Nanobody on an FCP1 homology domain: which side chains suit the surface

The surface covered here is mixed: acidic residues along one helix, an arginine, a serine and a phenylalanine on another, and a neighbouring loop that offers a histidine, a tyrosine and exposed backbone. It belongs to an FCP1 homology domain-containing protein from a viral metagenome, and the binder is a nanobody. Structures and binding verdicts alike are computed, the verdicts from a predicted interface score; nothing here is measured.

Target: MEIRVDIDGTLCDYMDWDDAGEPVLESVFPRADVIDRVNELFDEGETIVIWTARVEGERAATEQQLRSFGVHYDRLEMGKPVFDLMIDDRARHPKDWLCGTAYGRPW
Starting nanobody: QVKLEESGGGLVQAGGSLRLSCAASGSTDGILSMGWFRQAPGKEREFVADITVKRGTTYYADSVKGRFTIYRDNYKNTVYLQMNSLKPEDTAVYYCNAHVRGARYPYWGQGTQVTVSS

Structure prediction before any mutation:
Amino acid sequence: MEIRVDIDGTLCDYMDWDDAGEPVLESVFPRADVIDRVNELFDEGETIVIWTARVEGERAATEQQLRSFGVHYDRLEMGKPVFDLMIDDRARHPKDWLCGTAYGRPW
Amino acid sequence: QVKLEESGGGLVQAGGSLRLSCAASGSTDGILSMGWFRQAPGKEREFVADITVKRGTTYYADSVKGRFTIYRDNYKNTVYLQMNSLKPEDTAVYYCNAHVRGARYPYWGQGTQVTVSS
């Protein structure tokens, strides 16, 4: 099964934001609970694709960051379109996913 | 708590080889992966290689692919980095790390110096 996982707000988050509402990048921290669950799916043999709105020029830094967080994945895809809200039957918010809320997909 | 101890660094001529070792001790049951980063003078620490415990999946930085090989001894909780065809650009302090289930941040070793002379 191919499972797509976001980075910012999903695998990591930020302690600080500036006055313009942008994250203070050095305040980044990994979300170990999300990472552990993604790594469990990877260990079960699922295909993990990291899919991020970060741009191609940031690929090397993004890969370094994912490795430093211990994220296990098959591919990194950059340039996910930016949107405010996604309504989709194949999407899960990480909070709902971690809490085991009642969407009955086998993964 | 996991403690990591690197060894095997040293001085080698360009084109030569070295093997680094990293032994994990303490609470090792939760180790999910082990790997290597390096830091050259005046540069940021960069990823070199990583290996997962369960599947044995390996990851390499592009700059070392085909020259470096990471592998693991399950019984000793030890990871190795075989470094072949060494270049002066490989000169750095090499740090072992380990990612542990439930830990927010990896554990790091103290580092071992690798110096490649031209």

Residues are numbered straight along each chain, not by an antibody scheme. In the starting model, the binder's CDR2 lies over target Phe42, Asp43 and His72, with Arg55 hydrogen-bonding to the backbone of Phe42. Its CDR3 runs from target Arg67–Gly70 across to Pro30, and framework residues Phe37 and Phe47 cover target Ser68 and Arg67. Each mutant below is built on the current lead, and its mutations are kept only if it becomes the new lead.

The first mutant is p.Ser33Thr/p.Arg55Val. Binder Ser33, in CDR1, only grazes target His72, while Arg55 in CDR2 hydrogen-bonds to the backbone of target Phe42 and lies against Phe42 and Asp43. Computed binding goes down sharply, and the starting design stays the current lead. The model gives no reliable placement, so new contacts cannot be read. Valine has neither charge nor hydrogen-bonding groups in its side chain, which probably hurts beside Asp43, but the two mutations are not separated.

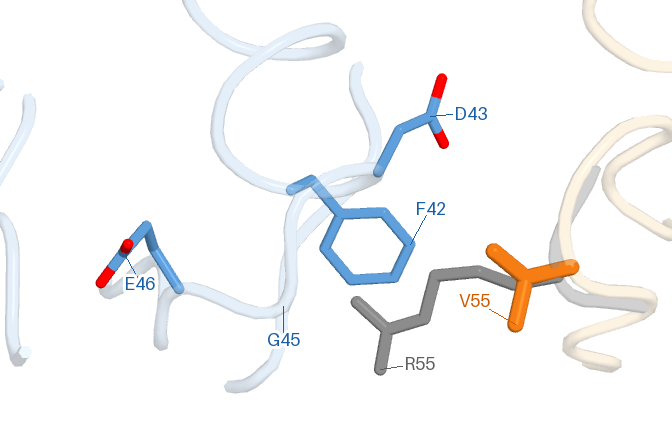
Close-up of p.Arg55Val laid onto the earlier pose, old side chain gray, new one orange, and target Phe42, Asp43, Gly45 and Glu46 blue. The close-ups each come from a single predicted structure, whose polar contacts are dashed; the text counts only contacts that most of the models share.

Next comes p.Ser33Gln alone, at the same light contact with target His72. This mutant is computed to be strongly unfavorable, and the lead is unchanged. Again the pose is too uncertain to interpret. Glutamine is still polar but much larger than serine, so size is a possible reason.

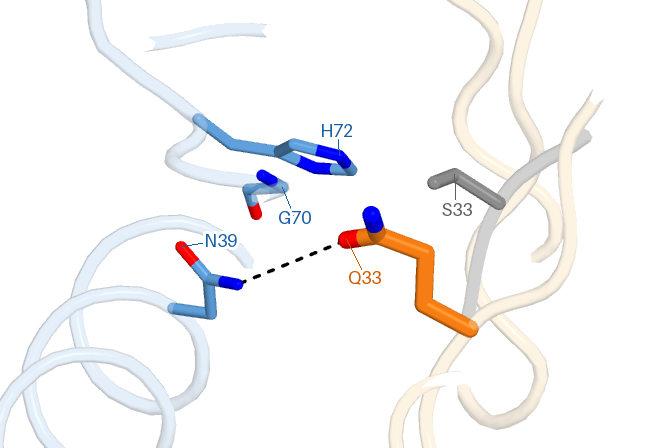
Close-up of p.Ser33Gln with target Asn39, Gly70 and His72.

The mutant p.Arg55Met/p.Tyr105Glu changes CDR2 and CDR3 together. Arg55 makes the contacts with target Phe42 and Asp43 already described; Tyr105 rests on target Pro30. Predicted affinity is much lower, and neither mutation is kept. No dependable contacts replace the old ones. Methionine cannot supply arginine's charge, and glutamate swaps an aromatic ring for a negative charge; either could contribute.

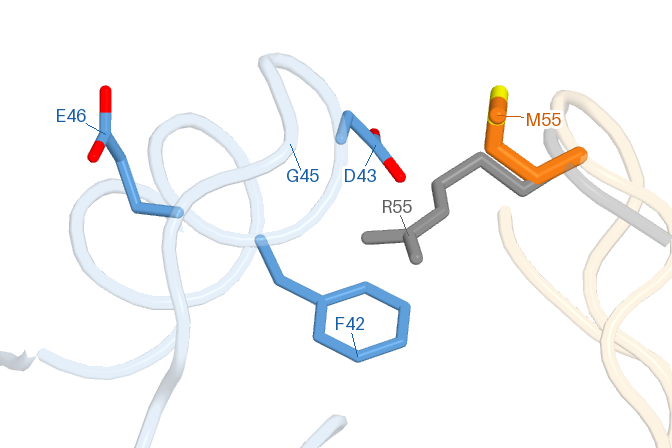
Close-up of p.Arg55Met laid onto the earlier pose, with target Phe42, Asp43, Gly45 and Glu46.

In p.His99Gln/p.Tyr105Met, both mutations fall in CDR3. Binder His99 hydrogen-bonds to the backbone of target Arg67, Ser68 and Gly70 and lies against Phe69 and Gly70, while Tyr105 covers Pro30. Computed binding drops by a wide margin, leaving the lead in place. The interface is not modelled with confidence. Both replacements lose an aromatic ring, a plausible but unproven cause.

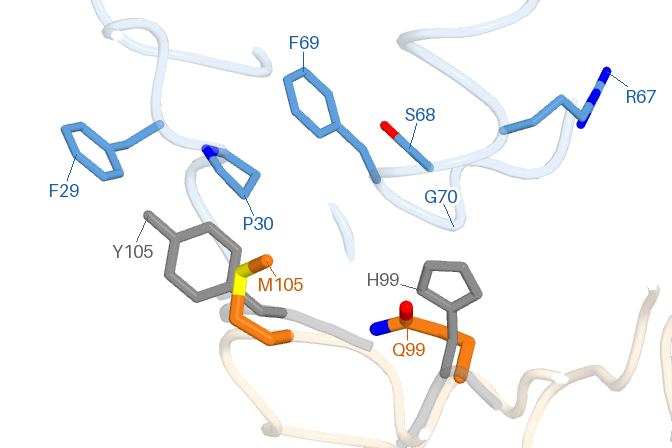
Close-up of p.His99Gln/p.Tyr105Met with target Phe29, Pro30, Arg67, Ser68, Phe69 and Gly70.

The mutant p.Leu32Ile/p.Ser33Ala alters two CDR1 neighbours with slight contacts: Leu32 touches target Asp36 and His72, and Ser33 touches His72. Predicted affinity is lower, though the fall is less severe than in the mutants above, and the lead stands. The new side chains cannot be placed reliably. Isoleucine is close to leucine in size and polarity, so the loss of serine's polar group is the likelier cause.

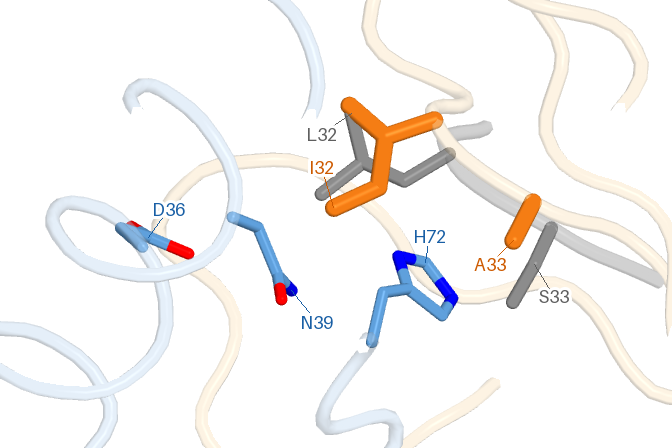
Close-up of p.Leu32Ile/p.Ser33Ala with target Asp36, Asn39 and His72.

With p.His99Asn/p.Ala103Ser, CDR3 is tested again. His99 still has its backbone hydrogen bonds to target Arg67, Ser68 and Gly70, and Ala103 has only a faint contact with target Ala32. The pair is computed to be highly unfavorable and is dropped. No trustworthy new contacts emerge. Asparagine is polar but has no ring to set against target Phe69, which may matter; the share due to Ser103 is unknown.

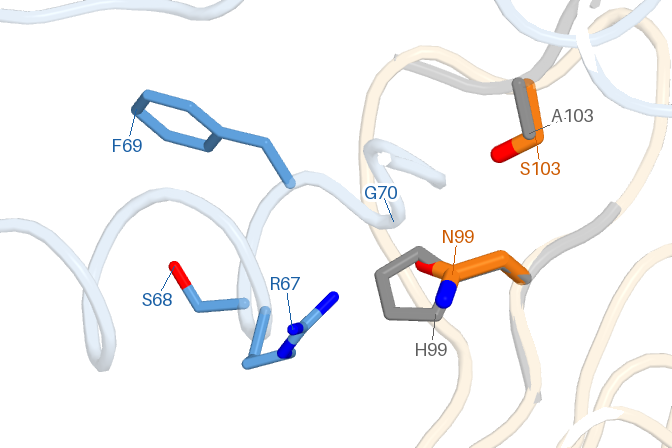
Close-up of p.His99Asn laid onto the earlier pose, with target Arg67, Ser68, Phe69 and Gly70.

The single mutation p.Thr57Asn sits in CDR2, where Thr57 rests against target Phe42. Computed binding goes down steeply, so threonine remains. The model does not settle on a clear interface. Asparagine is somewhat larger than threonine, and the space beside Phe42 may be limited.

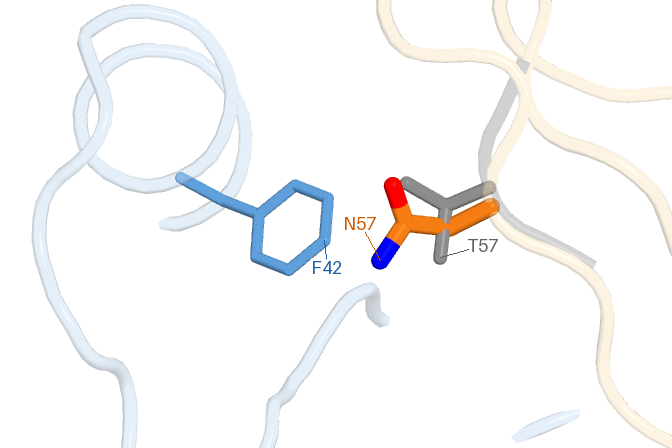
Close-up of p.Thr57Asn with target Phe42.

The mutant p.His99Phe/p.Tyr105Pro returns to two CDR3 positions: His99, with its hydrogen bonds to the 67–70 stretch of the target, and Tyr105, against target Pro30. Predicted affinity is higher, and this mutant becomes the current lead with both mutations. Phe99 gives up the hydrogen bonds but lies against target Ser68, Phe69 and Gly70; Pro105 has no steady target contact. Binder Asp62 now sits near target Glu63, a pairing of like charges that is unlikely to help. An apolar ring probably suits the surface around Phe69, though the gain belongs to the pair.

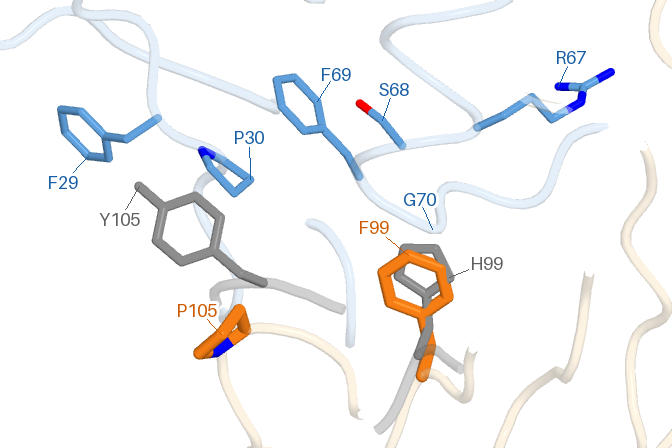
Close-up of p.His99Phe/p.Tyr105Pro with target Phe29, Pro30, Arg67, Ser68, Phe69 and Gly70.

On this lead, p.Lys54Arg/p.Phe99Leu changes Lys54, which lies against target Asp43, and the new Phe99, which covers Ser68, Phe69 and Gly70. Computed binding goes down, and the lead keeps lysine and phenylalanine. Arg54 still lies against Asp43, but Leu99 makes only weak contacts with target Asn39, Gly70 and His72. Losing the aromatic ring is the likelier cause, although the mutations are not tested apart.

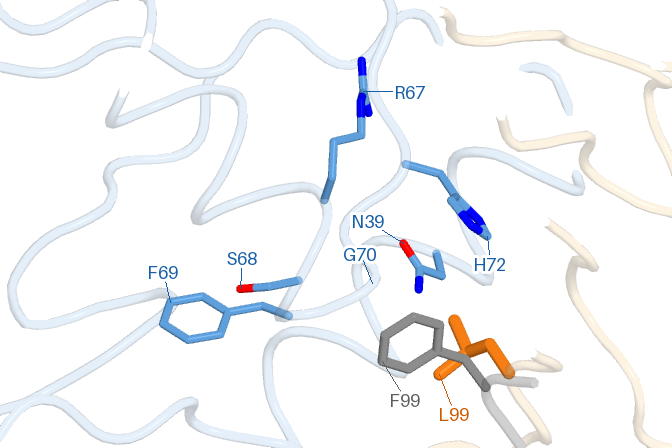
Close-up of p.Phe99Leu with target Asn39, Arg67, Ser68, Phe69, Gly70 and His72.

The mutant p.Thr52Arg/p.Tyr59Met alters two CDR2 residues. Thr52 lies against target His72; Tyr59 lies against Arg67 and His72 and hydrogen-bonds to the backbone of Tyr73. Predicted affinity is essentially unchanged, and the lead is not replaced. Arg52 forms a salt bridge with target Asp43 and also contacts Asn39 and His72. Met59 keeps the contacts with Arg67 and His72 but loses the hydrogen bond. Elsewhere, Ser33 loses a hydrogen bond to His72, Arg55 loses its bond to the Phe42 backbone, and Lys54 leaves Asp43. The added charge pairing may simply offset these losses.

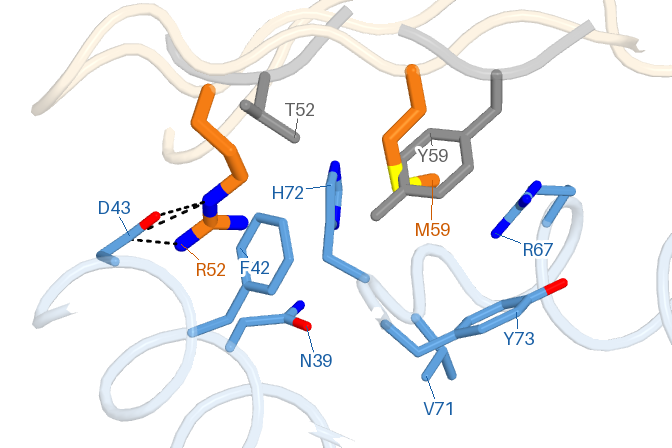
Close-up of p.Tyr59Met/p.Thr52Arg with target Asn39, Phe42, Asp43, Arg67, Val71, His72 and Tyr73.

Next is p.Leu32Trp in CDR1, where Leu32 has slight contact with target Asp36, Asp43 and His72. Computed binding goes up, and tryptophan joins the current lead. Trp32 hydrogen-bonds to Asp36 and covers Asp36, Asn39, Glu40, Asp43 and His72. Binder Arg101 also gains a salt bridge with target Glu40. A large aromatic side chain that can also hydrogen-bond seems well matched to this helix, and here the mutation stands alone.

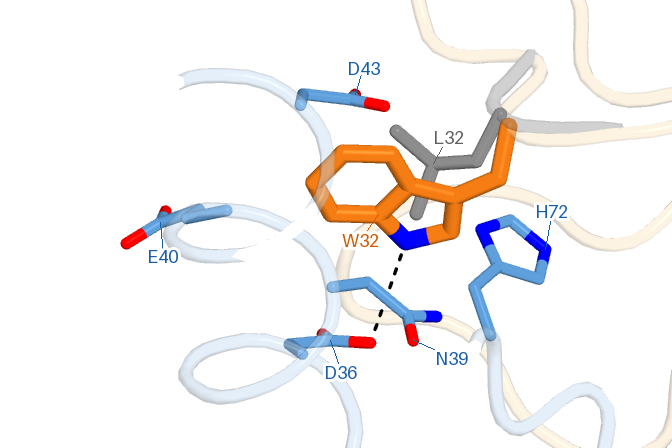
Close-up of p.Leu32Trp with target Asp36, Asn39, Glu40, Asp43 and His72.

The mutant p.Arg55Gly/p.Arg101Leu removes two arginines. Arg55 holds the backbone of target Phe42 and lies against Phe42 and Asp43; Arg101, in CDR3, forms the salt bridge with Glu40. The result is computed to be very unfavorable, and both arginines stay. The pose is not dependable enough to show what replaces them. Taking two positive charges from an acidic surface is a reasonable explanation, without saying which matters more.

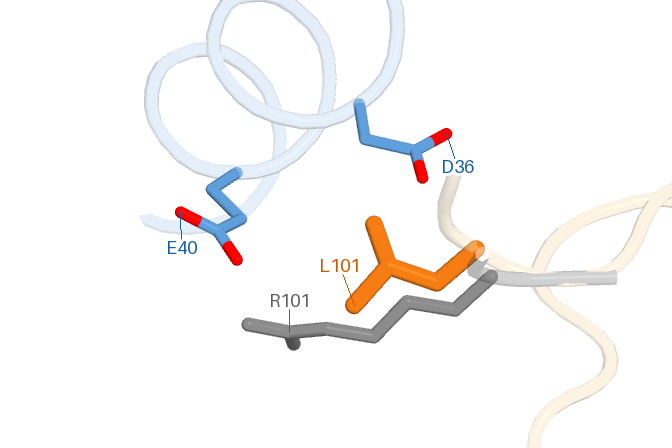
Close-up of p.Arg101Leu laid onto the earlier pose, with target Asp36 and Glu40.

In p.Arg101Lys/p.Arg104Ile, Arg101 again starts from its salt bridge with target Glu40, while Arg104 lies against Ala32 and forms a salt bridge with Asp36. Predicted affinity is higher, and both mutations enter the current lead. Lys101 keeps the salt bridge with Glu40 and lies against Asp36; Ile104 covers Pro30 and Ala32. Binder Asp50 gains a hydrogen bond to target His72, while Trp32 loses its contact there. An apolar side chain plausibly fits Pro30 and Ala32 better than a charged one, but the pair is scored together.

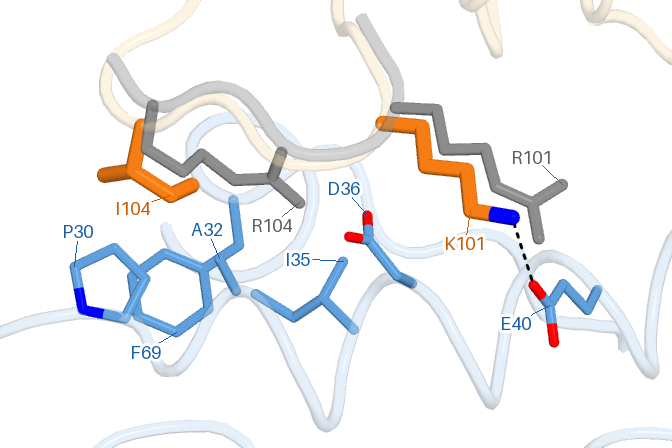
Close-up of p.Arg104Ile/p.Arg101Lys with target Pro30, Ala32, Ile35, Asp36, Glu40 and Phe69.

The mutation p.Ser33Ala is now tried alone. In this lead, Ser33 hydrogen-bonds to target His72. Computed binding falls heavily, and serine is retained. Ala33 has only a marginal contact with His72, and the hydrogen bond from binder Asp50 to the same histidine also disappears. The loss of polar contacts with His72 is the likely reason.

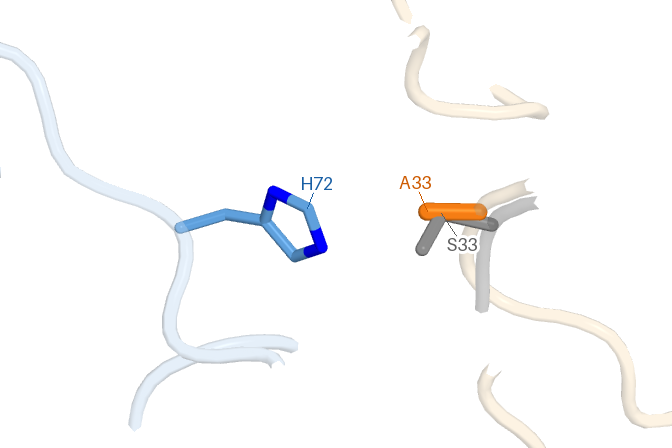
Close-up of p.Ser33Ala with target His72.

The mutant p.Thr52Ser/p.Ile104Phe changes Thr52, which lies against target His72, and Ile104, which lies against Pro30 and Ala32. Predicted affinity is far lower, and the lead is unchanged. Ser52 makes only faint contact with Phe42 and His72, whereas Phe104 reaches Pro30, Ala32, Ile35 and Phe69. The wider contacts of Phe104 do not explain so large a loss, and the cause remains open.

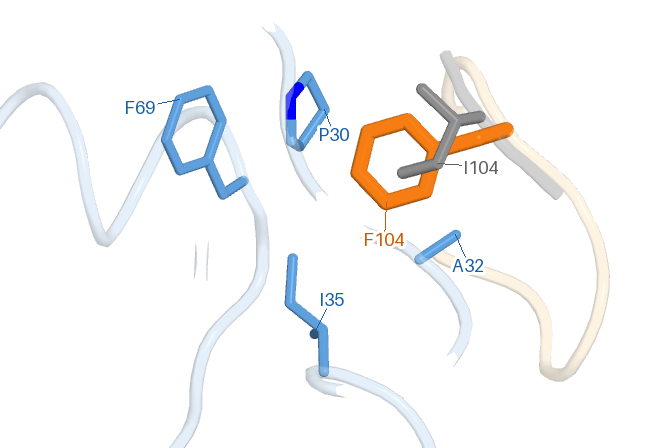
Close-up of p.Ile104Phe with target Pro30, Ala32, Ile35 and Phe69.

With p.Trp32Ala, the tryptophan that hydrogen-bonds to target Asp36 and covers Asp36, Asn39, Glu40 and Asp43 is cut back. This is computed to be severely unfavorable, so Trp32 stays. Ala32 of the binder just reaches His72, and the Asp50 hydrogen bond to that residue is lost. Alanine is too small to replace the aromatic surface, which probably accounts for much of the drop.

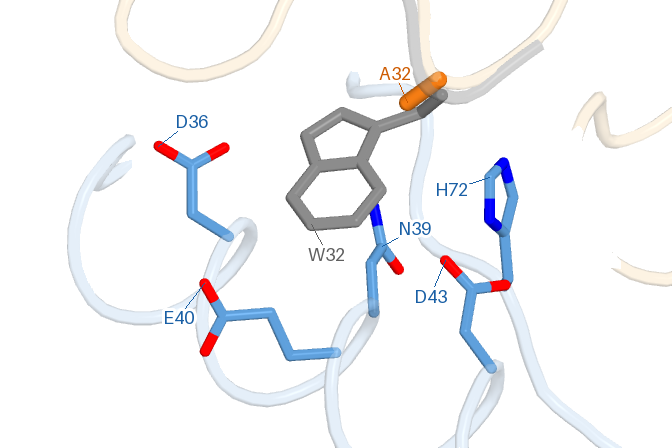
Close-up of p.Trp32Ala with target Asp36, Asn39, Glu40, Asp43 and His72.

The mutation p.Thr57Trp puts a large ring where Thr57 lies against target Phe42. Computed binding goes down greatly, and threonine is kept. Trp57 still lies against Phe42, but Asp50 loses its hydrogen bond to His72 and Lys101 its contact with Asp36. The bulk of tryptophan may disturb the surrounding interface.

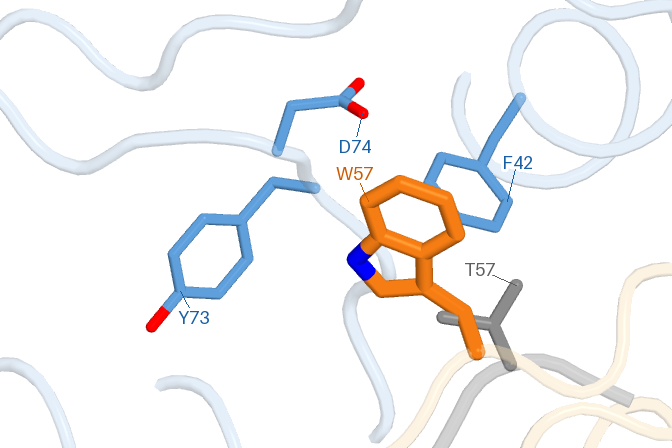
Close-up of p.Thr57Trp with target Phe42, Tyr73 and Asp74.

Then p.Tyr59Leu replaces the tyrosine that lies against target Arg67 and His72 and hydrogen-bonds to the Tyr73 backbone. Predicted affinity is much lower, and the lead keeps Tyr59. Leu59 contacts only Arg67. The backbone of binder Arg45 gains a hydrogen bond to target Gln64, and Asp62 moves away from Glu63, but Asp50 loses its bond to His72. Leucine has neither the ring nor the hydroxyl of tyrosine, a likely reason for the loss.

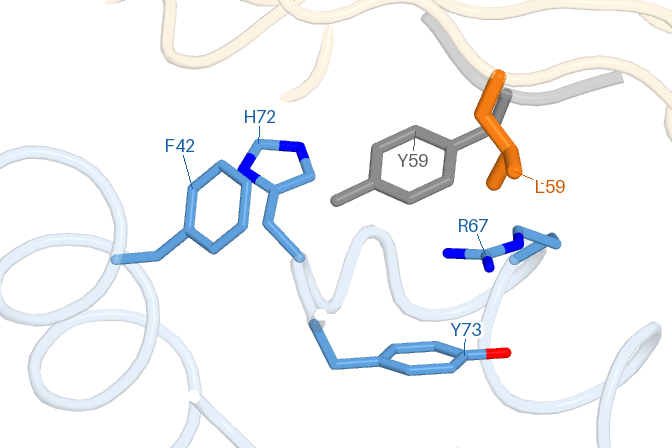
Close-up of p.Tyr59Leu with target Phe42, Arg67, His72 and Tyr73.

The best design overall is therefore the lead carrying p.Leu32Trp, p.His99Phe, p.Arg101Lys, p.Arg104Ile and p.Tyr105Pro. Its predicted affinity is far higher than that of the starting nanobody, and its interface is modelled with confidence. Whether it binds in reality is unknown.

Final nanobody: QVKLEESGGGLVQAGGSLRLSCAASGSTDGIWSMGWFRQAPGKEREFVADITVKRGTTYYADSVKGRFTIYRDNYKNTVYLQMNSLKPEDTAVYYCNAFVKGAIPPYWGQGTQVTVSS

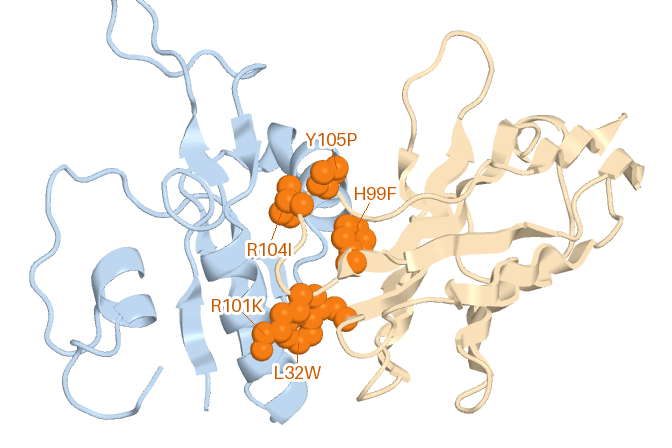
The whole final complex, target pale blue and binder pale orange, with the side chains that differ from the start as orange spheres.

What the predictions favor on this target is a set of distinct side chains, each matched to its own patch. Against the acidic helix, position 32 wants a large aromatic residue: tryptophan helps and alanine hurts, each tested alone. Position 101 appears to want a positive charge near target Glu40; arginine and lysine both make the salt bridge, while leucine is seen only in a losing pair. Near target His72, position 33 wants a small polar serine, since glutamine and alanine each fail alone.

In CDR2, Thr57 is best left alone beside target Phe42, as both larger residues tried there lose. Tyr59 is favored over leucine, although methionine is tolerated when Arg52 comes with it. Arg55 looks important for holding the Phe42 backbone next to Asp43, but each of its three losing replacements comes with a second mutation.

In CDR3, phenylalanine at 99 appears to suit target Ser68, Phe69 and Gly70 better than the polar residues or leucine, and isoleucine at 104 appears to suit Pro30 and Ala32. Both gains come from paired mutations, so neither is proven separately, and the same holds for proline at 105. The things to avoid are removing positive charge near the acidic helix, losing the polar contacts with His72, crowding Phe42, and assuming that more contacts mean stronger predicted binding.